Biochemist: The target is SRP19 from Gordonia, with this sequence: MIPAYRSSMFTFTRYDPVVLEDLNKKAKKAGLHVADAKKRDLYSIRKVKNGKLVAKNVDADEALRVIKQYK

The starting antibody Fv is: VH: QVQLVQSGAEVKKPGASVKVSCKASGYIFRWFYIHWVRQAPGQGLEWMGRINTYTGETKYAPRLQDRVTMTRDTSTSTVYMELSSLRSEDTAVYYCARAGSRSGLDYWGQGTTVTVSS VL: DVVMTQSPLSLPVTLGQPASISCKSSQSLLDSDGDSLLHWFQQRPGQSPRRLIYKASTRSSGVPDRFSGSGSGTDFTLKISRVEAEDVGVYYCMQNIQEPLTFGQGTRLEIK

The two are predicted to dock like this:
């Protein structure tokens, strides 16, 4: 298990594994996959089918918007 | 639309307690901390503390640590801030604010005026 | 605690002229990703604070482009290129590199 505990070490601005888990639950329904970007609390979104990038370096709010509008 | 709606104004006597609510909507409640910030009349902004809405874990400003309690109710997407042993210097507008990811306090409630007078 | 020092504390400005507000921190606000965790807020009379700029230089959605932020590490500036009547209010900088979160004292902008 990769520890969520990395995010709890640094800041009170929230990154939490629950965000990534929740995003991926929604993304799966749209044929998308969400991964952590290089900077904390940013994400990348790719098509499951071919790995093609849909969004790069987006925050949690934007990631959710992209997933909900993707179809 | 992200929205934080706070409970109404309070008038209290010294020594009493006050409990202010902050109802969140328009986003996934458990993703973001809620912070409380107060502002005495004519003064600047003072951070009071914050709560992890997912776990309930809290951190309080040292000056207020013995008197402040923050809680949340995930079923109603509501955070509460309770300040006990009120003094006249606790007269202020109390704000809740959402902590954006690495982007500070991105959305603020409308404020709740608490007046402590004899 | 990180001490945030704003200057000036009072800033009378003629309509249409530029304004500049300084914020200095007692220690670096640079995080491990290279972003400065310094944010600017506007509080109009009788209103809640509103975030203007986050991470030193990124403008919040809906904020006019006459507002800009610059600086890194410990020295930061908020600029308004041409002050309008609606810009009257108090401006605060805030850091969230560590708890407790701390604000500058505020800069009161007035039209003279």
């Amino acid at each position: 298990m990769i520890p969520a505990y990395r995010s709890s070490m640094f800041t009170f601005t929230r990154y939490d594994p629950v965000v990534l888990e929740d995003l991926n639950k929604k993304a799966k329904k749209a044929g998308l996959h969400v991964a952590d970007a290089k900077k904390r609390d940013l994400y990348s979104i790719r098509k499951v089918k071919n790995g093609k990038l849909v969004a790069k370096n987006v925050d949690a709010d934007e990631a959710l918007r992209v997933i909900k509008q993707y179809k | 639309q992200v929205q934080l709606v706070q409970s109404g104004a309070e008038v209290k006597k010294p020594g009493a307690s006050v409990k202010v609510s902050c109802k969140a909507s328009g986003y996934i409640f458990r993703w973001f901390y809620i912070h409380w910030v107060r502002q005495a009349p004519g003064q600047g902004l003072e951070w009071m503390g914050r709560i992890n809405t997912y776990t309930g874990e809290t951190k309080y400003a040292p000056r207020l640590q013995d008197r402040v309690t923050m809680t949340r109710d995930t079923s109603t997407s509501t955070v509460y801030m309770e300040l006990s042993s009120l003094r006249s210097e606790d007269t202020a507008v109390y704000y809740c604010a959402r902590a954006g990811s690495r982007s500070g306090l991105d959305y603020w409630g409308q404020g709740t005026t608490v007046t402590v007078s004899s | 605690d990180v001490v945030m020092t704003q200057s000036p504390l009072s800033l009378p400005v003629t309509l249409g002229q530029p304004a500049s507000i300084s914020c200095k921190s007692s220690q670096s606000l640079l995080d491990s990703d290279g972003d400065s965790l310094l944010h600017w807020f506007q509080q109009r009379p009788g209103q809640s604070p509103r975030r203007l700029i986050y991470k030193a230089s990124t403008r919040s959605s809906g904020v006019p482009d006459r507002f800009s932020g610059s600086g890194s590490g410990t020295d930061f500036t908020l600029k308004i290129s041409r002050v309008e009547a609606e810009d009257v209010g108090v401006y605060y900088c805030m850091q969230n590199i560590q708890e407790p979160l701390t604000f500058g004292q505020g800069t009161r902008l007035e039209i003279k």

All structures and binding effects here are computed predictions rather than measurements.

The first mutant is L:D35W, in CDR-L1, with each chain numbered sequentially, H: and L: marking the antibody, and target residues unprefixed. How does it fare?

Structural biologist: It is predicted to be severely damaging. L:Asp35 forms a salt bridge with the target's Lys39, and with tryptophan there the antibody has no reliable placement. Losing the charge and adding a bulky ring may both contribute.

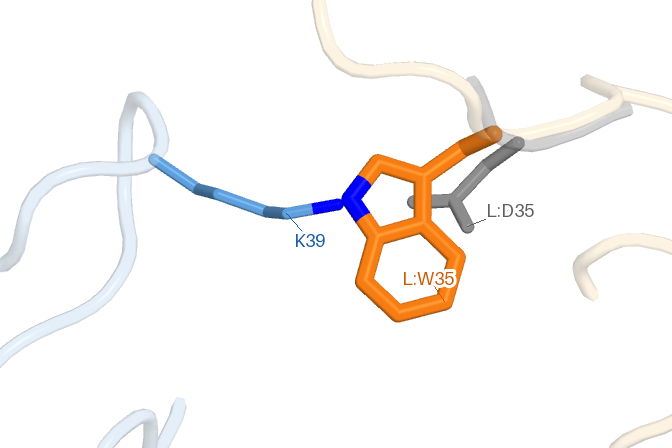
L:D35W beside Lys39, with the old side chain gray, the new one orange and the target blue. Only one of the repeated predictions is pictured each time, with dashes for its possible hydrogen bonds; only those that persist from model to model count as bonds in the text.

Biochemist: What about L:D33R, in the same loop?

Structural biologist: That is also predicted to be very damaging. L:Asp33 lies against Lys39, pairs with the charge of Arg40 and hydrogen-bonds to its backbone. Reversing the charge plausibly brings repulsion in this setting, but the modelled complex is too uncertain to show new contacts.

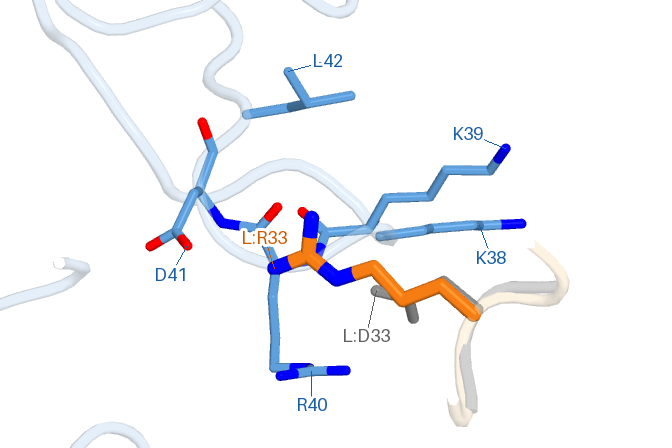
L:D33R laid onto the earlier design's pose, near Lys38, Lys39, Arg40 and Asp41.

Biochemist: And proline there, L:D33P?

Structural biologist: Again the swap is predicted to be strongly damaging, and no dependable binding mode emerges. Proline cannot replace the salt bridge to Arg40, and its ring may also distort the loop.

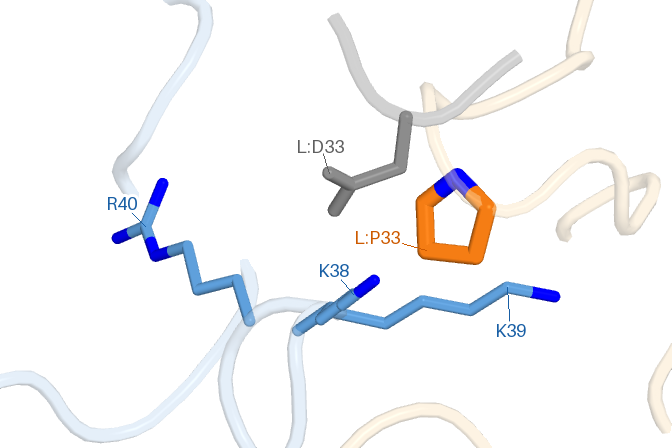
L:D33P with Lys38, Lys39 and Arg40.

Biochemist: What does H:G100Q do in CDR-H3?

Structural biologist: It is predicted to be advantageous, and this mutant becomes the incumbent, the best design so far. H:Gly100 only grazes Thr13, whereas glutamine reaches Asp59 with a hydrogen bond. H:Arg30 also loses a close approach to the similarly charged Lys25. Either change could help.

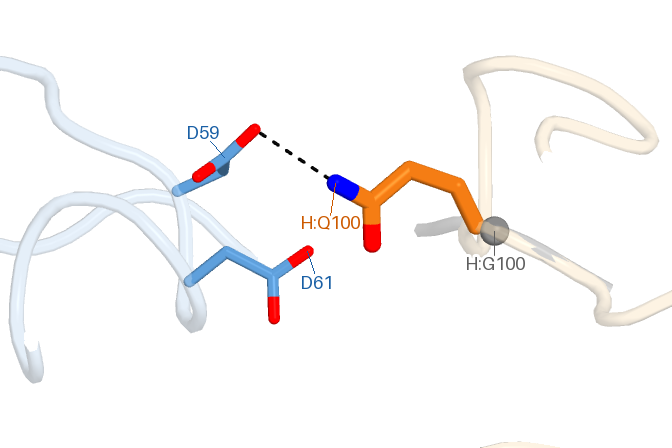
H:G100Q with Asp59 and Asp61.

Biochemist: How does L:D33R behave on this new incumbent?

Structural biologist: Here it is predicted to be tolerated, with no real gain, so it is not kept. The aspartate's salt bridge goes, and the arginine bonds to the Lys38 backbone while resting against Arg40 despite their like charges. The antibody shifts, H:Gln100 and H:Ser101 gain hydrogen bonds to Tyr43 and Asp41 respectively, and L:Asp35 loses its bridge to Lys39. H:Gln100 apparently permits an arrangement where gains offset losses.

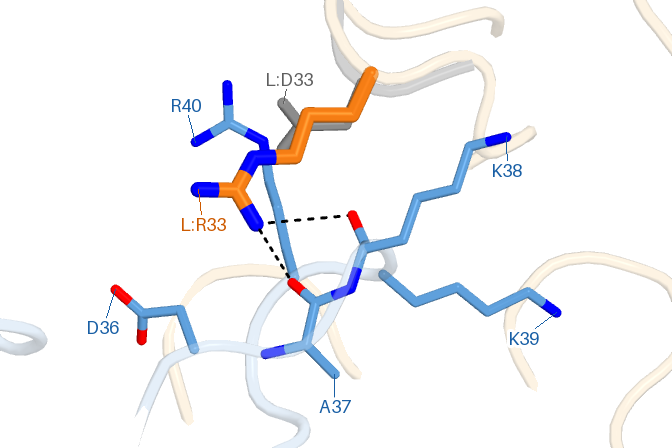
L:D33R near Ala37, Lys38, Lys39 and Arg40, with the old binder laid onto the new pose.

Biochemist: Suppose L:D33Q comes together with L:N96I, in CDR-L3.

Structural biologist: The pair is predicted to be tolerated, about level with the incumbent, which stays. Glutamine gives up the salt bridge but keeps the packing on Lys39 and Arg40 and the bond to the Arg40 backbone. Isoleucine settles against Phe12, which L:Asn96 hardly reaches, while L:Ser32 loses its bond to Arg40. The swaps could each be neutral or could cancel out.

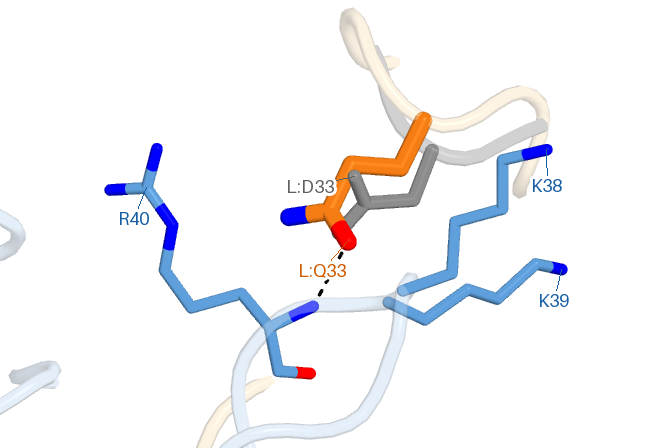
L:D33Q with Lys38, Lys39 and Arg40.

Biochemist: Back in CDR-H3, what comes of H:R102Y?

Structural biologist: This one is predicted to be damaging. H:Arg102 sits near the positive Arg40 but also makes a salt bridge with Asp41. Tyrosine hydrogen-bonds to Arg40 and forfeits that bridge, and both L:Ser32 and L:Asp33 lose hydrogen bonds to Arg40. Those losses seem to outweigh any relief from repulsion.

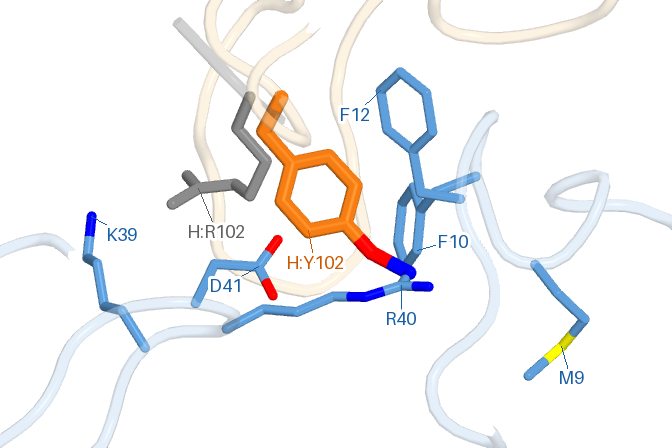
H:R102Y with Phe12, Lys39, Arg40 and Asp41.

Biochemist: And H:R102Y combined with L:S32D, in CDR-L1?

Structural biologist: Together they are predicted to be heavily damaging. In a shifted pose, the tyrosine lies against Arg14, Arg40 and Asp41, with a backbone bond to Asp41 replacing the salt bridge. L:Asp32 makes a salt bridge to Arg40 where serine offers a hydrogen bond. These contacts look reasonable and do not explain the drop.

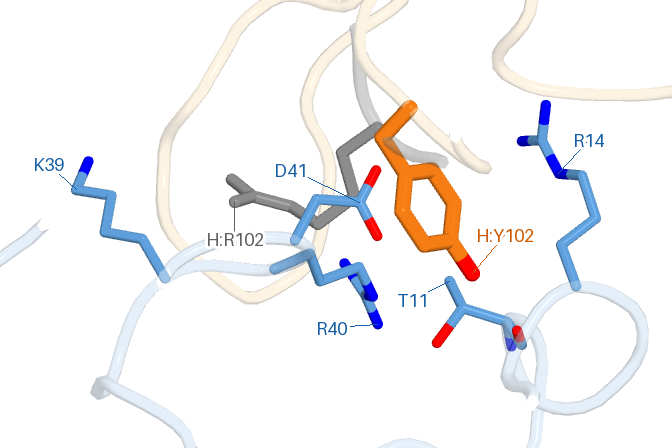
H:R102Y with Arg14, Lys39, Arg40 and Asp41.

Biochemist: How about L:N96M alone?

Structural biologist: Methionine is predicted to be damaging. It packs against Phe12, which the asparagine only brushes, and H:Arg50 meets that ring too. However, H:Arg102 loses its packing on Asp41, as does L:Asp35 on Lys39. More contact with Phe12 may come at the expense of the fit along that charged loop.

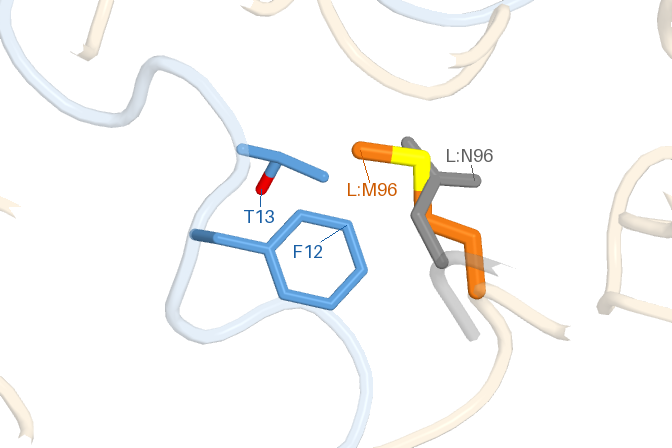
L:N96M with Phe12 and Thr13.

Biochemist: What happens with H:R102N plus L:I97E, in CDR-L3?

Structural biologist: That mutant is predicted to be damaging too. Asparagine bonds to the Arg40 backbone and, through its own backbone, to Asp41, but cannot keep the arginine's salt bridge. L:Glu97 skims Phe10 much as isoleucine skims Phe12. Arg40 also loses its bridge to L:Asp33 and its bond to L:Ser32. Lost charge pairing is a plausible cause, though neither swap can be singled out.

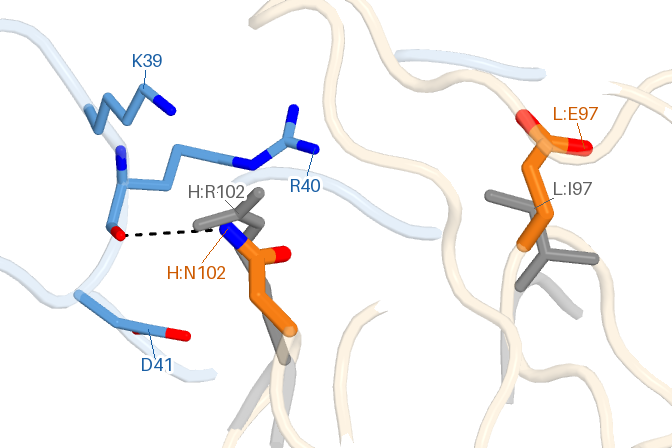
The H:R102N and L:I97E mutant, with Lys39, Arg40 and Asp41.

Biochemist: And H:S101Y in CDR-H3 with L:E99H in CDR-L3?

Structural biologist: The combination is predicted to be severely damaging. H:Ser101 fits against Asp41 and hydrogen-bonds to it, while L:Glu99 has only a glancing contact with Phe12. The mutant cannot be placed with confidence. Tyrosine may be too large for the serine's space, but the histidine could contribute as well.

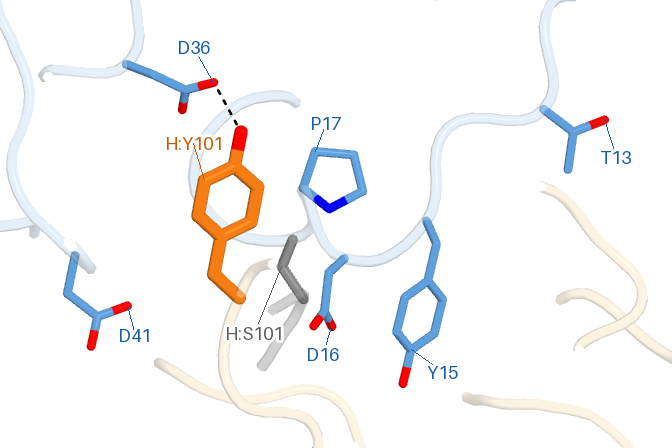
H:S101Y with Thr13, Tyr15, Asp16 and Asp41.

Biochemist: What if H:R102Y is paired with L:D33R?

Structural biologist: This pairing is predicted to be advantageous, and both swaps join H:G100Q in the incumbent. The old salt bridges to Asp41 and Arg40 go, and the antibody repositions. H:Tyr102 packs against Arg14, Arg40 and Asp41, hydrogen-bonding to Arg40 and, by its backbone, to Asp41. L:Arg33 bonds to the backbone of Ala37 and Lys38, while H:Gln100 reaches Tyr43 and the H:Ser101 backbone reaches Asp41.

Neither swap helps alone, so they appear to cooperate. Perhaps removing one arginine from beside Arg40 makes another easier to accommodate.

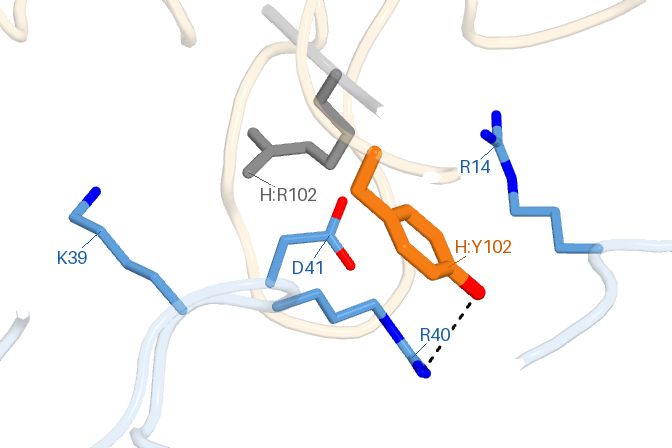
H:R102Y among Arg14, Lys39, Arg40 and Asp41.

Biochemist: From there, what does L:R33W do?

Structural biologist: It is predicted to be very damaging. Tryptophan lies along Lys38, Lys39 and Arg40 but drops the hydrogen bonds to the backbone of Ala37 and Lys38. Even a new salt bridge from L:Asp31 to Arg40 does not compensate, which suggests that this pose depends on the arginine's bonds more than on its bulk.

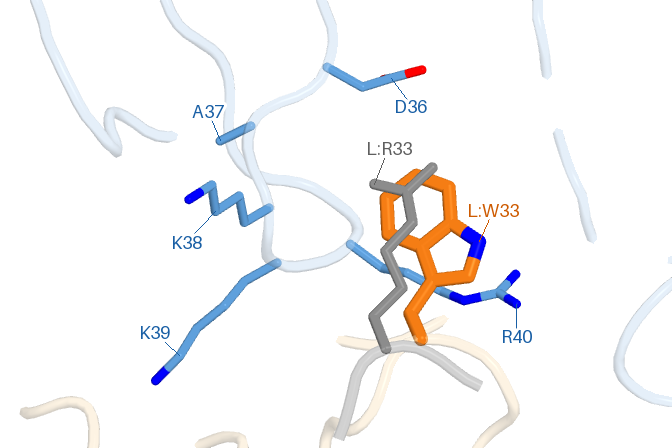
L:R33W with Ala37, Lys38, Lys39 and Arg40.

Biochemist: Over in CDR-H1, how does H:F32L fare?

Structural biologist: Leucine there is predicted to be strongly damaging. H:Phe32 makes only marginal contact with Ala60 and Asp61, and leucine has no consistent partner on the target. L:Asp31 gains a bridge to Arg40, but H:Gln100 loses its bond to Tyr43. The direct contacts hardly explain so large an effect; the ring may brace the neighbouring antibody loops.

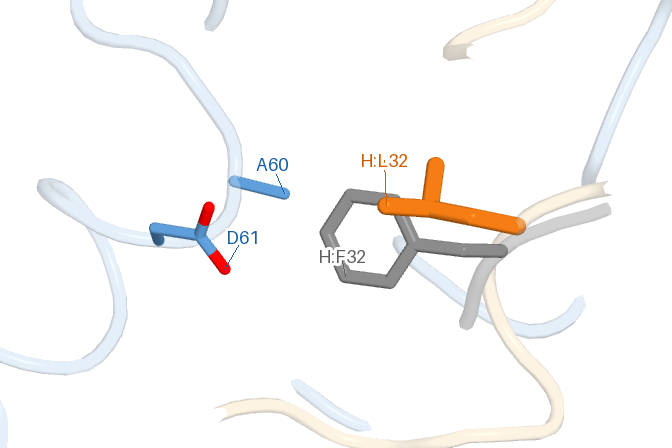
H:F32L with Ala60 and Asp61.

Biochemist: What about L:S32D on the present incumbent?

Structural biologist: Now it is predicted to be advantageous, and it is carried forward. The serine's hydrogen bond to Arg40 becomes a salt bridge, although H:Tyr102 loses its own bond to that residue. In the earlier mutant with H:R102Y, the same bridge forms next to L:Asp33, whereas here the neighbour is L:Arg33. The added acid may balance the loop's charge here and overload it there.

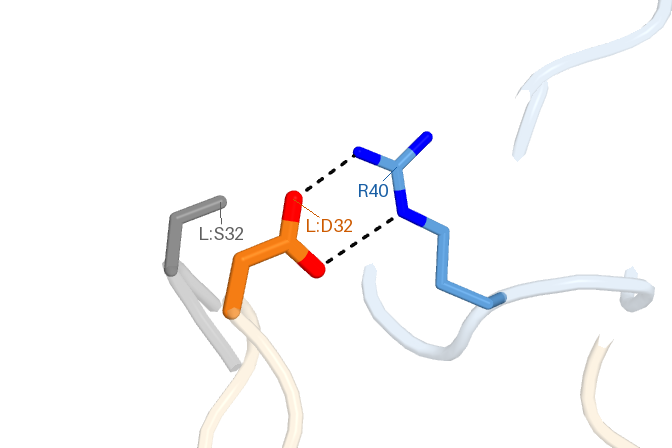
L:S32D with Arg40.

Biochemist: And L:I97V, in CDR-L3?

Structural biologist: It is predicted to be tolerated, with essentially no change, so the incumbent keeps isoleucine. Both residues hydrogen-bond to Arg14 through their backbone, which probably makes a slightly shorter side chain unimportant.

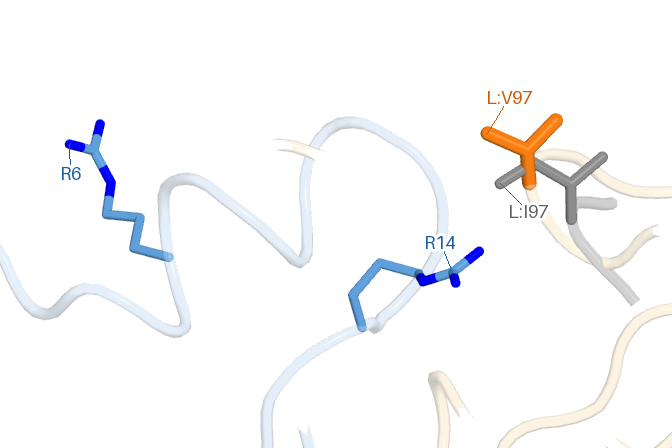
L:I97V with Arg6 and Arg14.

Biochemist: Which design comes out best overall?

Structural biologist: The one carrying H:G100Q, H:R102Y, L:S32D and L:D33R. Together these are predicted to be highly advantageous over the start, with a confidently modelled interface. Its sequence is: VH: QVQLVQSGAEVKKPGASVKVSCKASGYIFRWFYIHWVRQAPGQGLEWMGRINTYTGETKYAPRLQDRVTMTRDTSTSTVYMELSSLRSEDTAVYYCARAQSYSGLDYWGQGTTVTVSS VL: DVVMTQSPLSLPVTLGQPASISCKSSQSLLDDRGDSLLHWFQQRPGQSPRRLIYKASTRSSGVPDRFSGSGSGTDFTLKISRVEAEDVGVYYCMQNIQEPLTFGQGTRLEIK

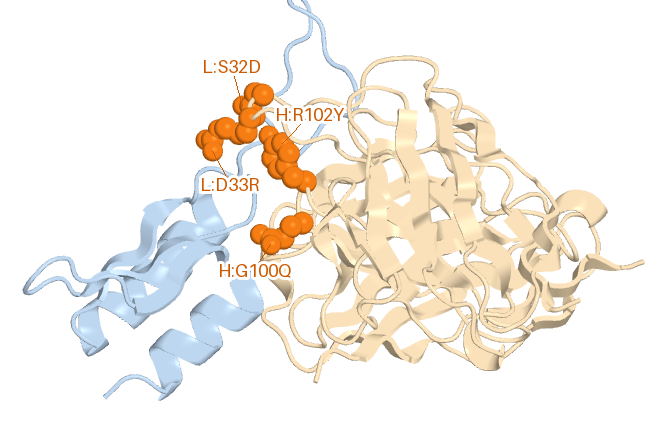
The whole final complex, with the target pale blue, the binder pale orange and side chains that differ from the start as orange spheres.

Biochemist: So what does this target want from a binder?

Structural biologist: On its helices, the predictions favor a design with hydrophobic packing flanked by positive charges. H:Trp31 lies against Val19, Leu23, Ala60 and Leu64, H:Ile28 against Leu64, and H:Tyr54 against Val18, while H:Arg30 and H:Arg98 pair with Asp22 and Asp61. No mutant varies those positions, so their importance is inferred from contacts alone.

Along the loop from Ala37 to Asp41, the predictions favor hydrogen bonds and well-placed charges. That means acids at L:Asp32 and L:Asp35 for Arg40 and Lys39, and a long hydrogen-bond donor, L:Arg33, for the target's backbone. In CDR-H3 it means an amide, H:Gln100, reaching Tyr43, small polar residues, H:Ser101 and H:Ser103, beside Asp41, and an aromatic ring, H:Tyr102, against Arg14 and Arg40. These preferences are linked: the tyrosine helps only alongside L:Arg33, and L:Asp32 helps once both are present.

The predictions argue against tryptophan in place of L:Arg33 or L:Asp35, proline at light-chain position 33, and shrinking H:Phe32 to leucine. Extra packing on Phe12 brings no predicted gain, so the favored course is to preserve the polar contacts around Arg40 and Asp41.